An arginine on one strand of the target stands at the edge of the binding site, beside a loop that mixes acidic and hydrophobic side chains. The target is a putative pre-16S rRNA nuclease from unclassified Ignavibacteriota, possibly a single domain of it, and the binder is an 83-residue helical minibinder. Every structure and outcome described here is computed, and none has been measured.

Target sequence: MSKYKYKRIVCFDYGLKRIGFAVSDELHITVRPHRLFDATSKSLFDDILEELKLQNAGLIVIGQPIRYDGQSSEVLEAIENFREKLSAITKIDVTLYDENFSSKEAMSMMLANGKKKKDRRKKGNLDMTAAAVILRNFINENE

Starting binder: MSEKEKKKLEELKEKFNKTVEEIEDILQEIRDKGKANEEVDDIALFLKSVKKLAKKEENPEKIKIYIKKALAILEFFEKILNQ

Folding the sequences together gives this model.
Amino acid sequence: MSKYKYKRIVCFDYGLKRIGFAVSDELHITVRPHRLFDATSKSLFDDILEELKLQNAGLIVIGQPIRYDGQSSEVLEAIENFREKLSAITKIDVTLYDENFSSKEAMSMMLANGKKKKDRRKKGNLDMTAAAVILRNFINENE
Amino acid sequence: MSEKEKKKLEELKEKFNKTVEEIEDILQEIRDKGKANEEVDDIALFLKSVKKLAKKEENPEKIKIYIKKALAILEFFEKILNQ
Repeated sequence: MSKYKYKRIVCFDYGLKRIGFAVSDELHITVRPHRLFDATSKSLFDDILEELKLQNAGLIVIGQPIRYDGQSSEVLEAIENFREKLSAITKIDVTLYDENFSSKEAMSMMLANGKKKKDRRKKGNLDMTAAAVILRNFINENE
Repeated sequence: MSEKEKKKLEELKEKFNKTVEEIEDILQEIRDKGKANEEVDDIALFLKSVKKLAKKEENPEKIKIYIKKALAILEFFEKILNQ
């Protein structure tokens, strides 16, 4: 991780409609759910590029669901296409990370961050928090 | 735990506490100069959590990890203060 010192690690939780996005601090100590992207937006990649510059991102993590989790080949193919596009349009390292977590893990992180019960149930917050869980796990495994 | 092991654990905890005090002093200066941001506040909250954990910790290797993280935070906050 020293290669990325003082550059943030960012994480995408890709979905066909919504993409959750989470960021680390520059020391890779904390993670925060940050925003959603509309996966169907015509400006999707322009919006992503702008955000990556704002965050001074040095590493992009993309969550990849484990195949036996019932994920369709459509979603898995879309994730690979997303990875390929990001690699092509950025100079930022991109890696896939095999995720094995549930909505309970996302809920636990939201509780730890002090989010209210109403906010924890909102679909957008769960998607952003899922990206943060993925990023937290990636950082812990690569410490 | 042997007396030697207890003494080493206390020395590590003292080093951690002194490092945290330095961070807290710099953090106050960062805030006084209006240089704090959301990331600084997240790291400060993390540090507060680790401070609680360190009080109860009996494994010196975990305290060494906390010291390493605290030293990294200190370096980073010094960088922010000097920008």

On the binder's second helix, E38 and D42 form salt bridges with target R32, E39 pairs with target R8, I43 rests against target D25, and F46 covers target I29. On the third helix, I73 also meets target I29, F76 lies across target Y6, E26 and L27, and K79 leans on target Y6. Binder K69 and E75 pair with target E143 and K5, respectively.

All substitutions are in the binder. Each variant is compared with its parent, the best design up to that point.

## Variant 1: E39K/A72L

Where E39K/A72L is made, the binder's predicted affinity falls sharply. No reliable pose emerges, so only the old contacts offer clues. Lysine replaces the partner of target R8 with a like charge, and leucine adds bulk where alanine just grazed target L27. Either could be responsible.

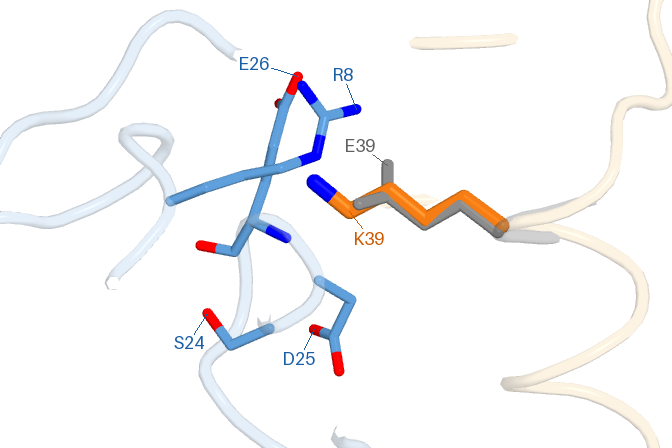
E39K laid onto the parent's pose near target R8, D25 and E26, with the old side chain gray, the new one orange and target residues blue. The close-ups each come from a single predicted structure, whose polar contacts are dashed; the description keeps to bonds found in a majority of the models.

## Variant 2: E38G/E39H/D42N

With E38G/E39H/D42N, the binder is predicted to hold the target far more loosely. The model cannot place it with confidence. All the carboxylates facing target R8 and R32 disappear together, and glycine may also destabilize the second helix. The individual costs cannot be separated.

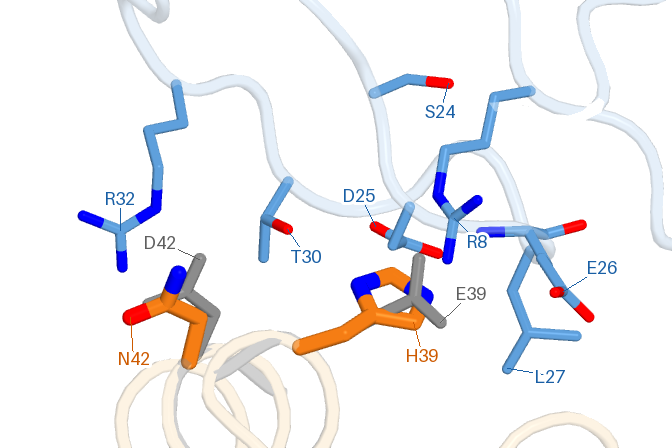
E39H and D42N laid onto the parent's pose near target R8, D25, T30 and R32.

## Variant 3: E38D

In the modelled complex, the E38D variant binds about as favorably as the parent. The shorter acid loses the salt bridge to target R32 and only brushes that residue. This bridge therefore seems dispensable, perhaps because binder D42 also pairs with the arginine. The parent stays.

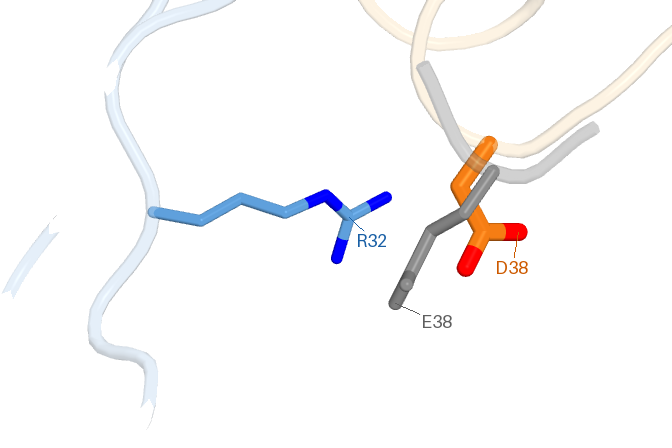
E38D beside target R32.

## Variant 4: I43R/F76I

For the binder carrying I43R/F76I, predicted association is strongly disfavored relative to the parent. No dependable pose is found. Arginine puts a long, charged chain where isoleucine sat against target D25, while the smaller residue at 76 gives up the ring that spanned target Y6, E26 and L27. Either change might spoil the fit along this loop.

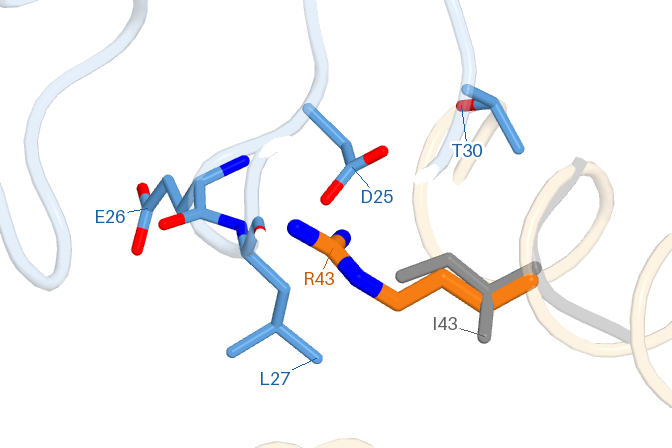
I43R laid onto the parent's pose near target D25, E26, L27 and T30.

## Variant 5: K69L

K69L is expected to leave the binder much less able to bind the target. The complex becomes uncertain. Leucine cannot reproduce the lysine's salt bridge with target E143, and because this is the only substitution, that charge pair is the likely missing support.

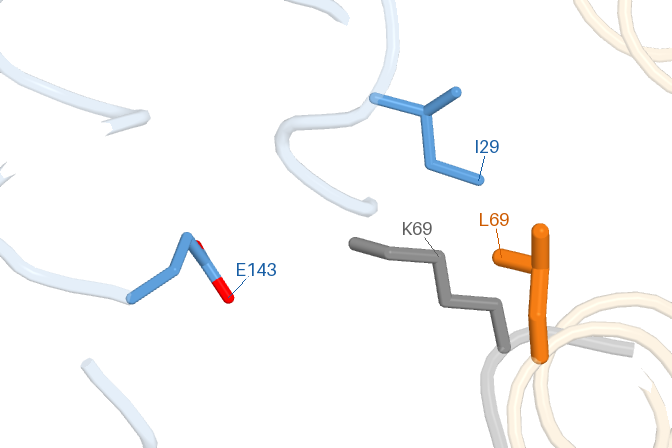
K69L with target I29 and E143.

## Variant 6: E38Q/F46M/I73A

When E38Q/F46M/I73A is introduced, predicted binding weakens. Q38 only skims target R32, and M46 and A73 make scant contact with target I29, which their predecessors covered. Binder I43 and A72 now meet I29 instead, and E75 meets target L27. Meanwhile, binder D42 loses its salt bridge to target R32, and E39 its hydrogen bond to the backbone of target E26. Thinning the hydrophobic cover on I29 plausibly shifts the whole interface, though no one substitution can be blamed.

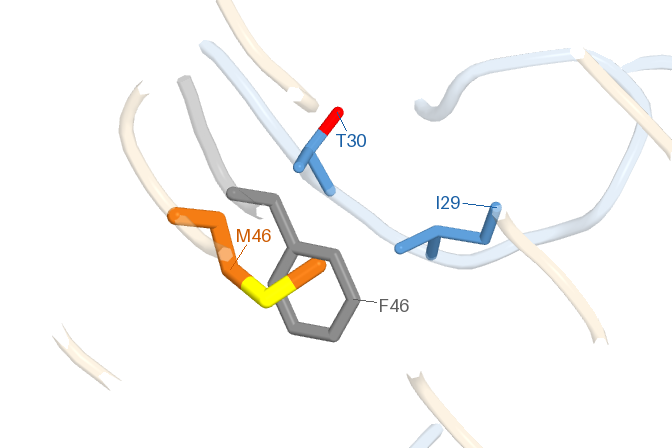
F46M beside target I29 and T30.

## Variant 7: I43V/E75F

Where I43V/E75F is made, computed affinity drops steeply. The binder has no trustworthy placement. Valine trims the side chain that touched target D25, and phenylalanine removes the acid paired with target K5. It is unclear which matters more.

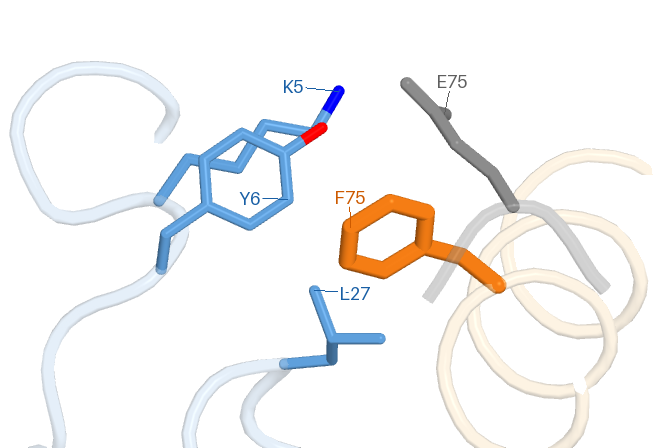
E75F with target K5, Y6 and L27.

## Variant 8: D42E

With D42E, the binder is predicted to hold the target more loosely. Its pose is also uncertain. Aspartate lay against target T30 while pairing with target R32, and glutamate keeps the charge but adds a methylene. The position thus appears sensitive to reach as well as chemistry.

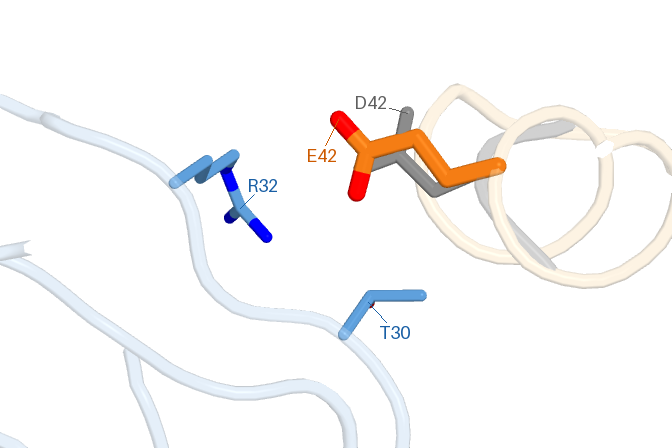
D42E beside target T30 and R32.

## Variant 9: F46L

In the modelled complex, the F46L variant binds far less favorably than the parent. No convincing arrangement is found. Leucine is still hydrophobic but lacks the broad, flat face that phenylalanine laid over target I29. Hydrophobicity alone seems insufficient here.

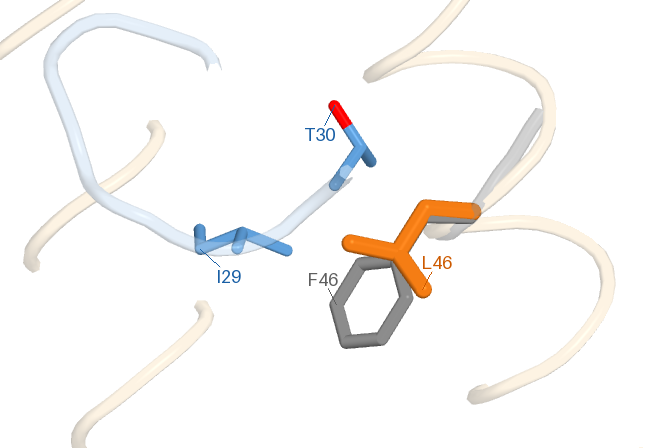
F46L laid onto the parent's pose near target I29 and T30.

## Variant 10: E39D

For the binder carrying E39D, predicted association is strongly favored over the parent. Glutamate paired with target R8 but also brought its charge close to target D25 and E26. Aspartate bridges to both R8 and R32 of the target, keeps the contact with D25 and the hydrogen bond to the E26 backbone, and escapes the close charge approach to D25. The shorter chain apparently places its carboxylate where attraction is greater and repulsion smaller. This variant becomes the parent.

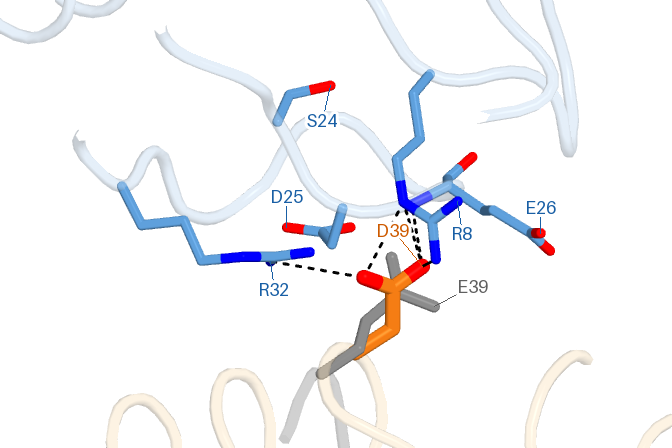
E39D among target R8, D25, E26 and R32.

## Variant 11: D39E/I43M

D39E/I43M is expected to leave the binder much less able to bind. Back at glutamate, position 39 keeps only its bridge to target R8. M43 touches target D25 but loses isoleucine's contact with target L27. Farther away, binder F76 leaves target Y6 and E26, E75 parts from target K5, and K69 approaches the like-charged target R136. Undoing the previous gain probably explains part of this, and methionine may add to it.

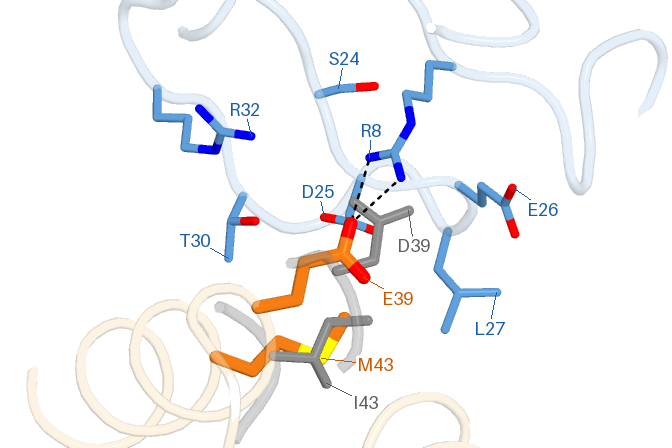
D39E and I43M with target R8, D25, L27 and R32.

## Variant 12: E38N/A72H/K79R

When E38N/A72H/K79R is introduced, predicted binding is greatly weakened. N38 gives up the salt bridge to target R32, but E38D lost it earlier at no evident cost. H72 only grazes target L27, as alanine did, and R79 still rests on target Y6. These contacts do not account for so large a loss.

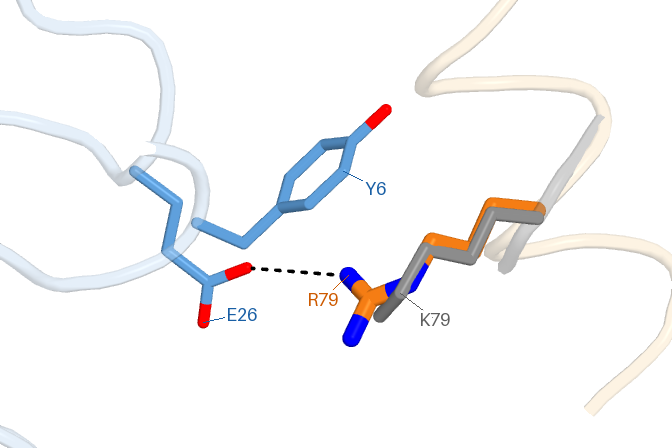
K79R beside target Y6 and E26.

## Variant 13: L53K/F76Y

Where L53K/F76Y is made, predicted affinity climbs. Tyrosine preserves the ring's contacts with target Y6, E26 and L27 and adds a hydrogen bond to E26, suiting a patch that is both hydrophobic and polar. Position 53 makes no lasting contact with the target as either leucine or lysine. The hydroxyl is the more obvious explanation, but an indirect effect of K53 remains possible. Both substitutions pass into the new parent.

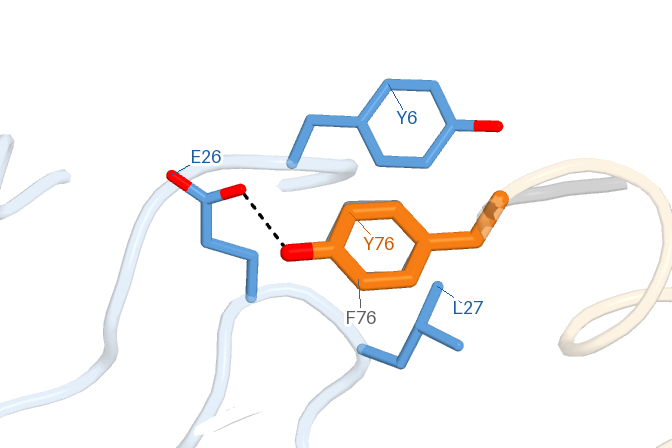
F76Y against target Y6, E26 and L27.

## Variant 14: E38Q/F46W/F77Y

With E38Q/F46W/F77Y, the binder is predicted to hold the target more tightly. W46 covers target T30 as well as I29, Q38 stays against target R32 without a salt bridge, and position 77 remains off the interface. The gain comes although binder D39 loses its hydrogen bond to the target E26 backbone, I43 leaves target L27, and E75 no longer pairs with target K5. A benefit from the larger ring would fit the results with leucine and methionine at 46, but tryptophan is not tested alone. All three substitutions are carried forward.

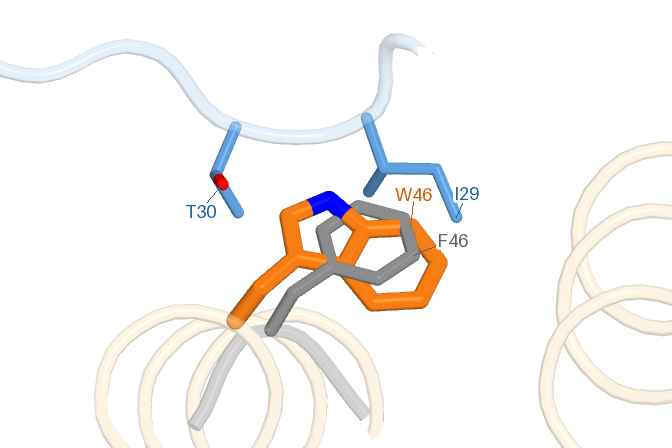
F46W against target I29 and T30.

## Variant 15: D39E/D42Y

In the modelled complex, the D39E/D42Y variant binds far less favorably than the parent. E39 retains the bridges to target R8 and R32. Y42 touches target T30, R32 and N113 but cannot form aspartate's salt bridge, and binder I43 gains contact with target I29. The extra surface apparently does not compensate for lengthening both short acids and neutralizing one.

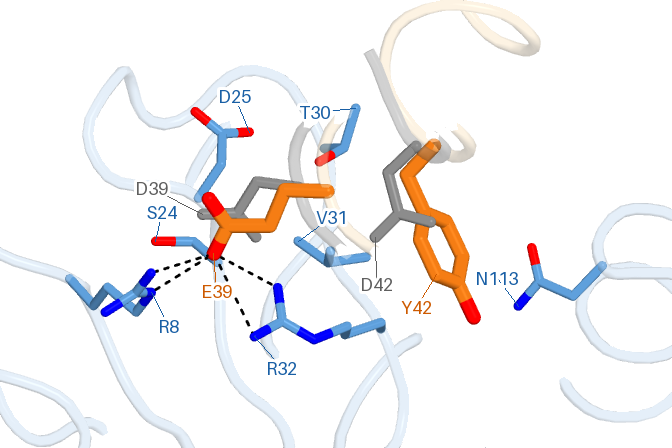
D39E and D42Y with target R8, D25, T30, R32 and N113.

## Variant 16: I43T/K69F/K79W

For the binder carrying I43T/K69F/K79W, predicted association is strongly disfavored. No pose can be trusted. In this parent, I43 and K79 touch the target only lightly, whereas K69 pairs with target E143. Losing that pair is the leading suspect, given K69L, although the other substitutions may contribute.

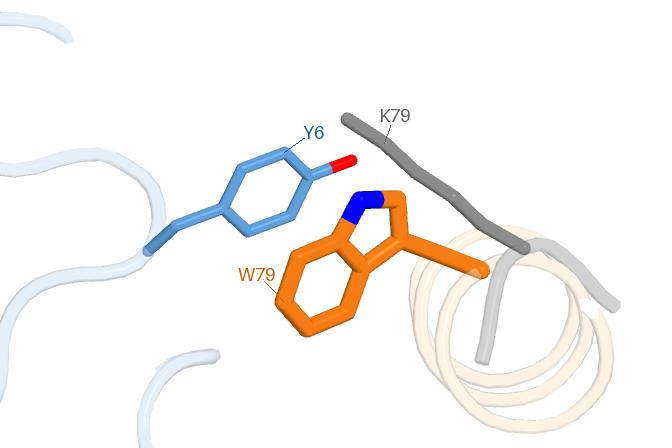
K79W laid onto the parent's pose near target Y6.

## Variant 17: D39S/E75D

D39S/E75D is expected to leave the binder about as able to bind as the parent. Serine gives up the salt bridges but hydrogen bonds to target R8 and E26 and still touches target D25. Position 75 only brushes target Y6 with either acid. Binder N37 gains a hydrogen bond to target E26, and I43 meets target I29. A small polar residue can seemingly stand in for the charge at 39, at least in this combination. The parent is retained.

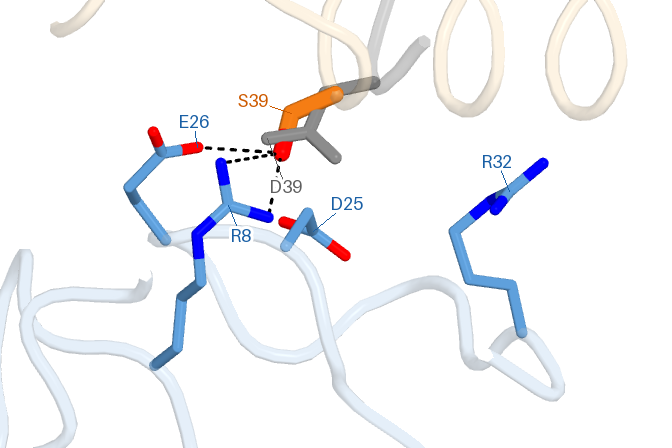
D39S among target R8, D25, E26 and R32.

## What the target asks of a binder

The best design is variant 14, which differs from the start by E38Q/E39D/F46W/L53K/F76Y/F77Y. It has a confidently modelled interface and is predicted to bind far better than the starting binder.

Final binder: MSEKEKKKLEELKEKFNKTVEEIEDILQEIRDKGKANQDVDDIALWLKSVKKKAKKEENPEKIKIYIKKALAILEYYEKILNQ

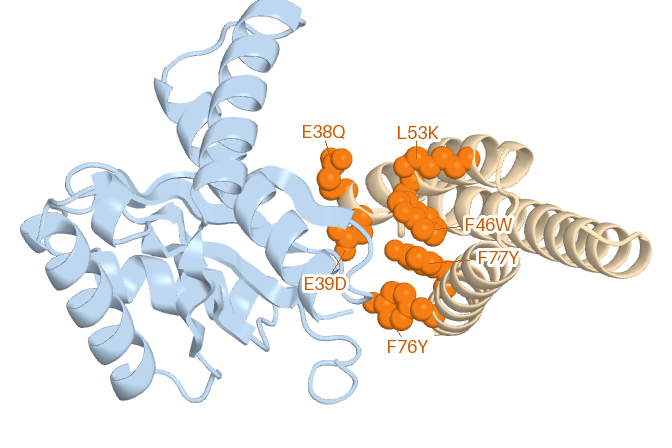
The final complex, with the target pale blue, the binder pale orange and the side chains that differ from the start as orange spheres.

The predictions favor short side chains facing target R8 and R32. Aspartate at binder position 39 gives the clearest single gain, and serine appears tolerable there. Position 42 does best as aspartate, while 38 can do without a charge.

They also favor a large aromatic residue at binder position 46 over target I29 and T30, with I73 alongside against target L27 and I29. Tyrosine at 76 suits the patch formed by target Y6, E26 and L27, although both it and W46 arrive with other substitutions. Lysine at 69 is worth keeping for its pairing with target E143.

The changes to avoid, on these predictions, are glutamate at 39 or 42, a smaller, nonaromatic residue at 46, and a hydrophobic replacement for K69. Isoleucine remains the cautious choice at 43, since every variant that replaces it is predicted to bind much worse, though none changes it alone.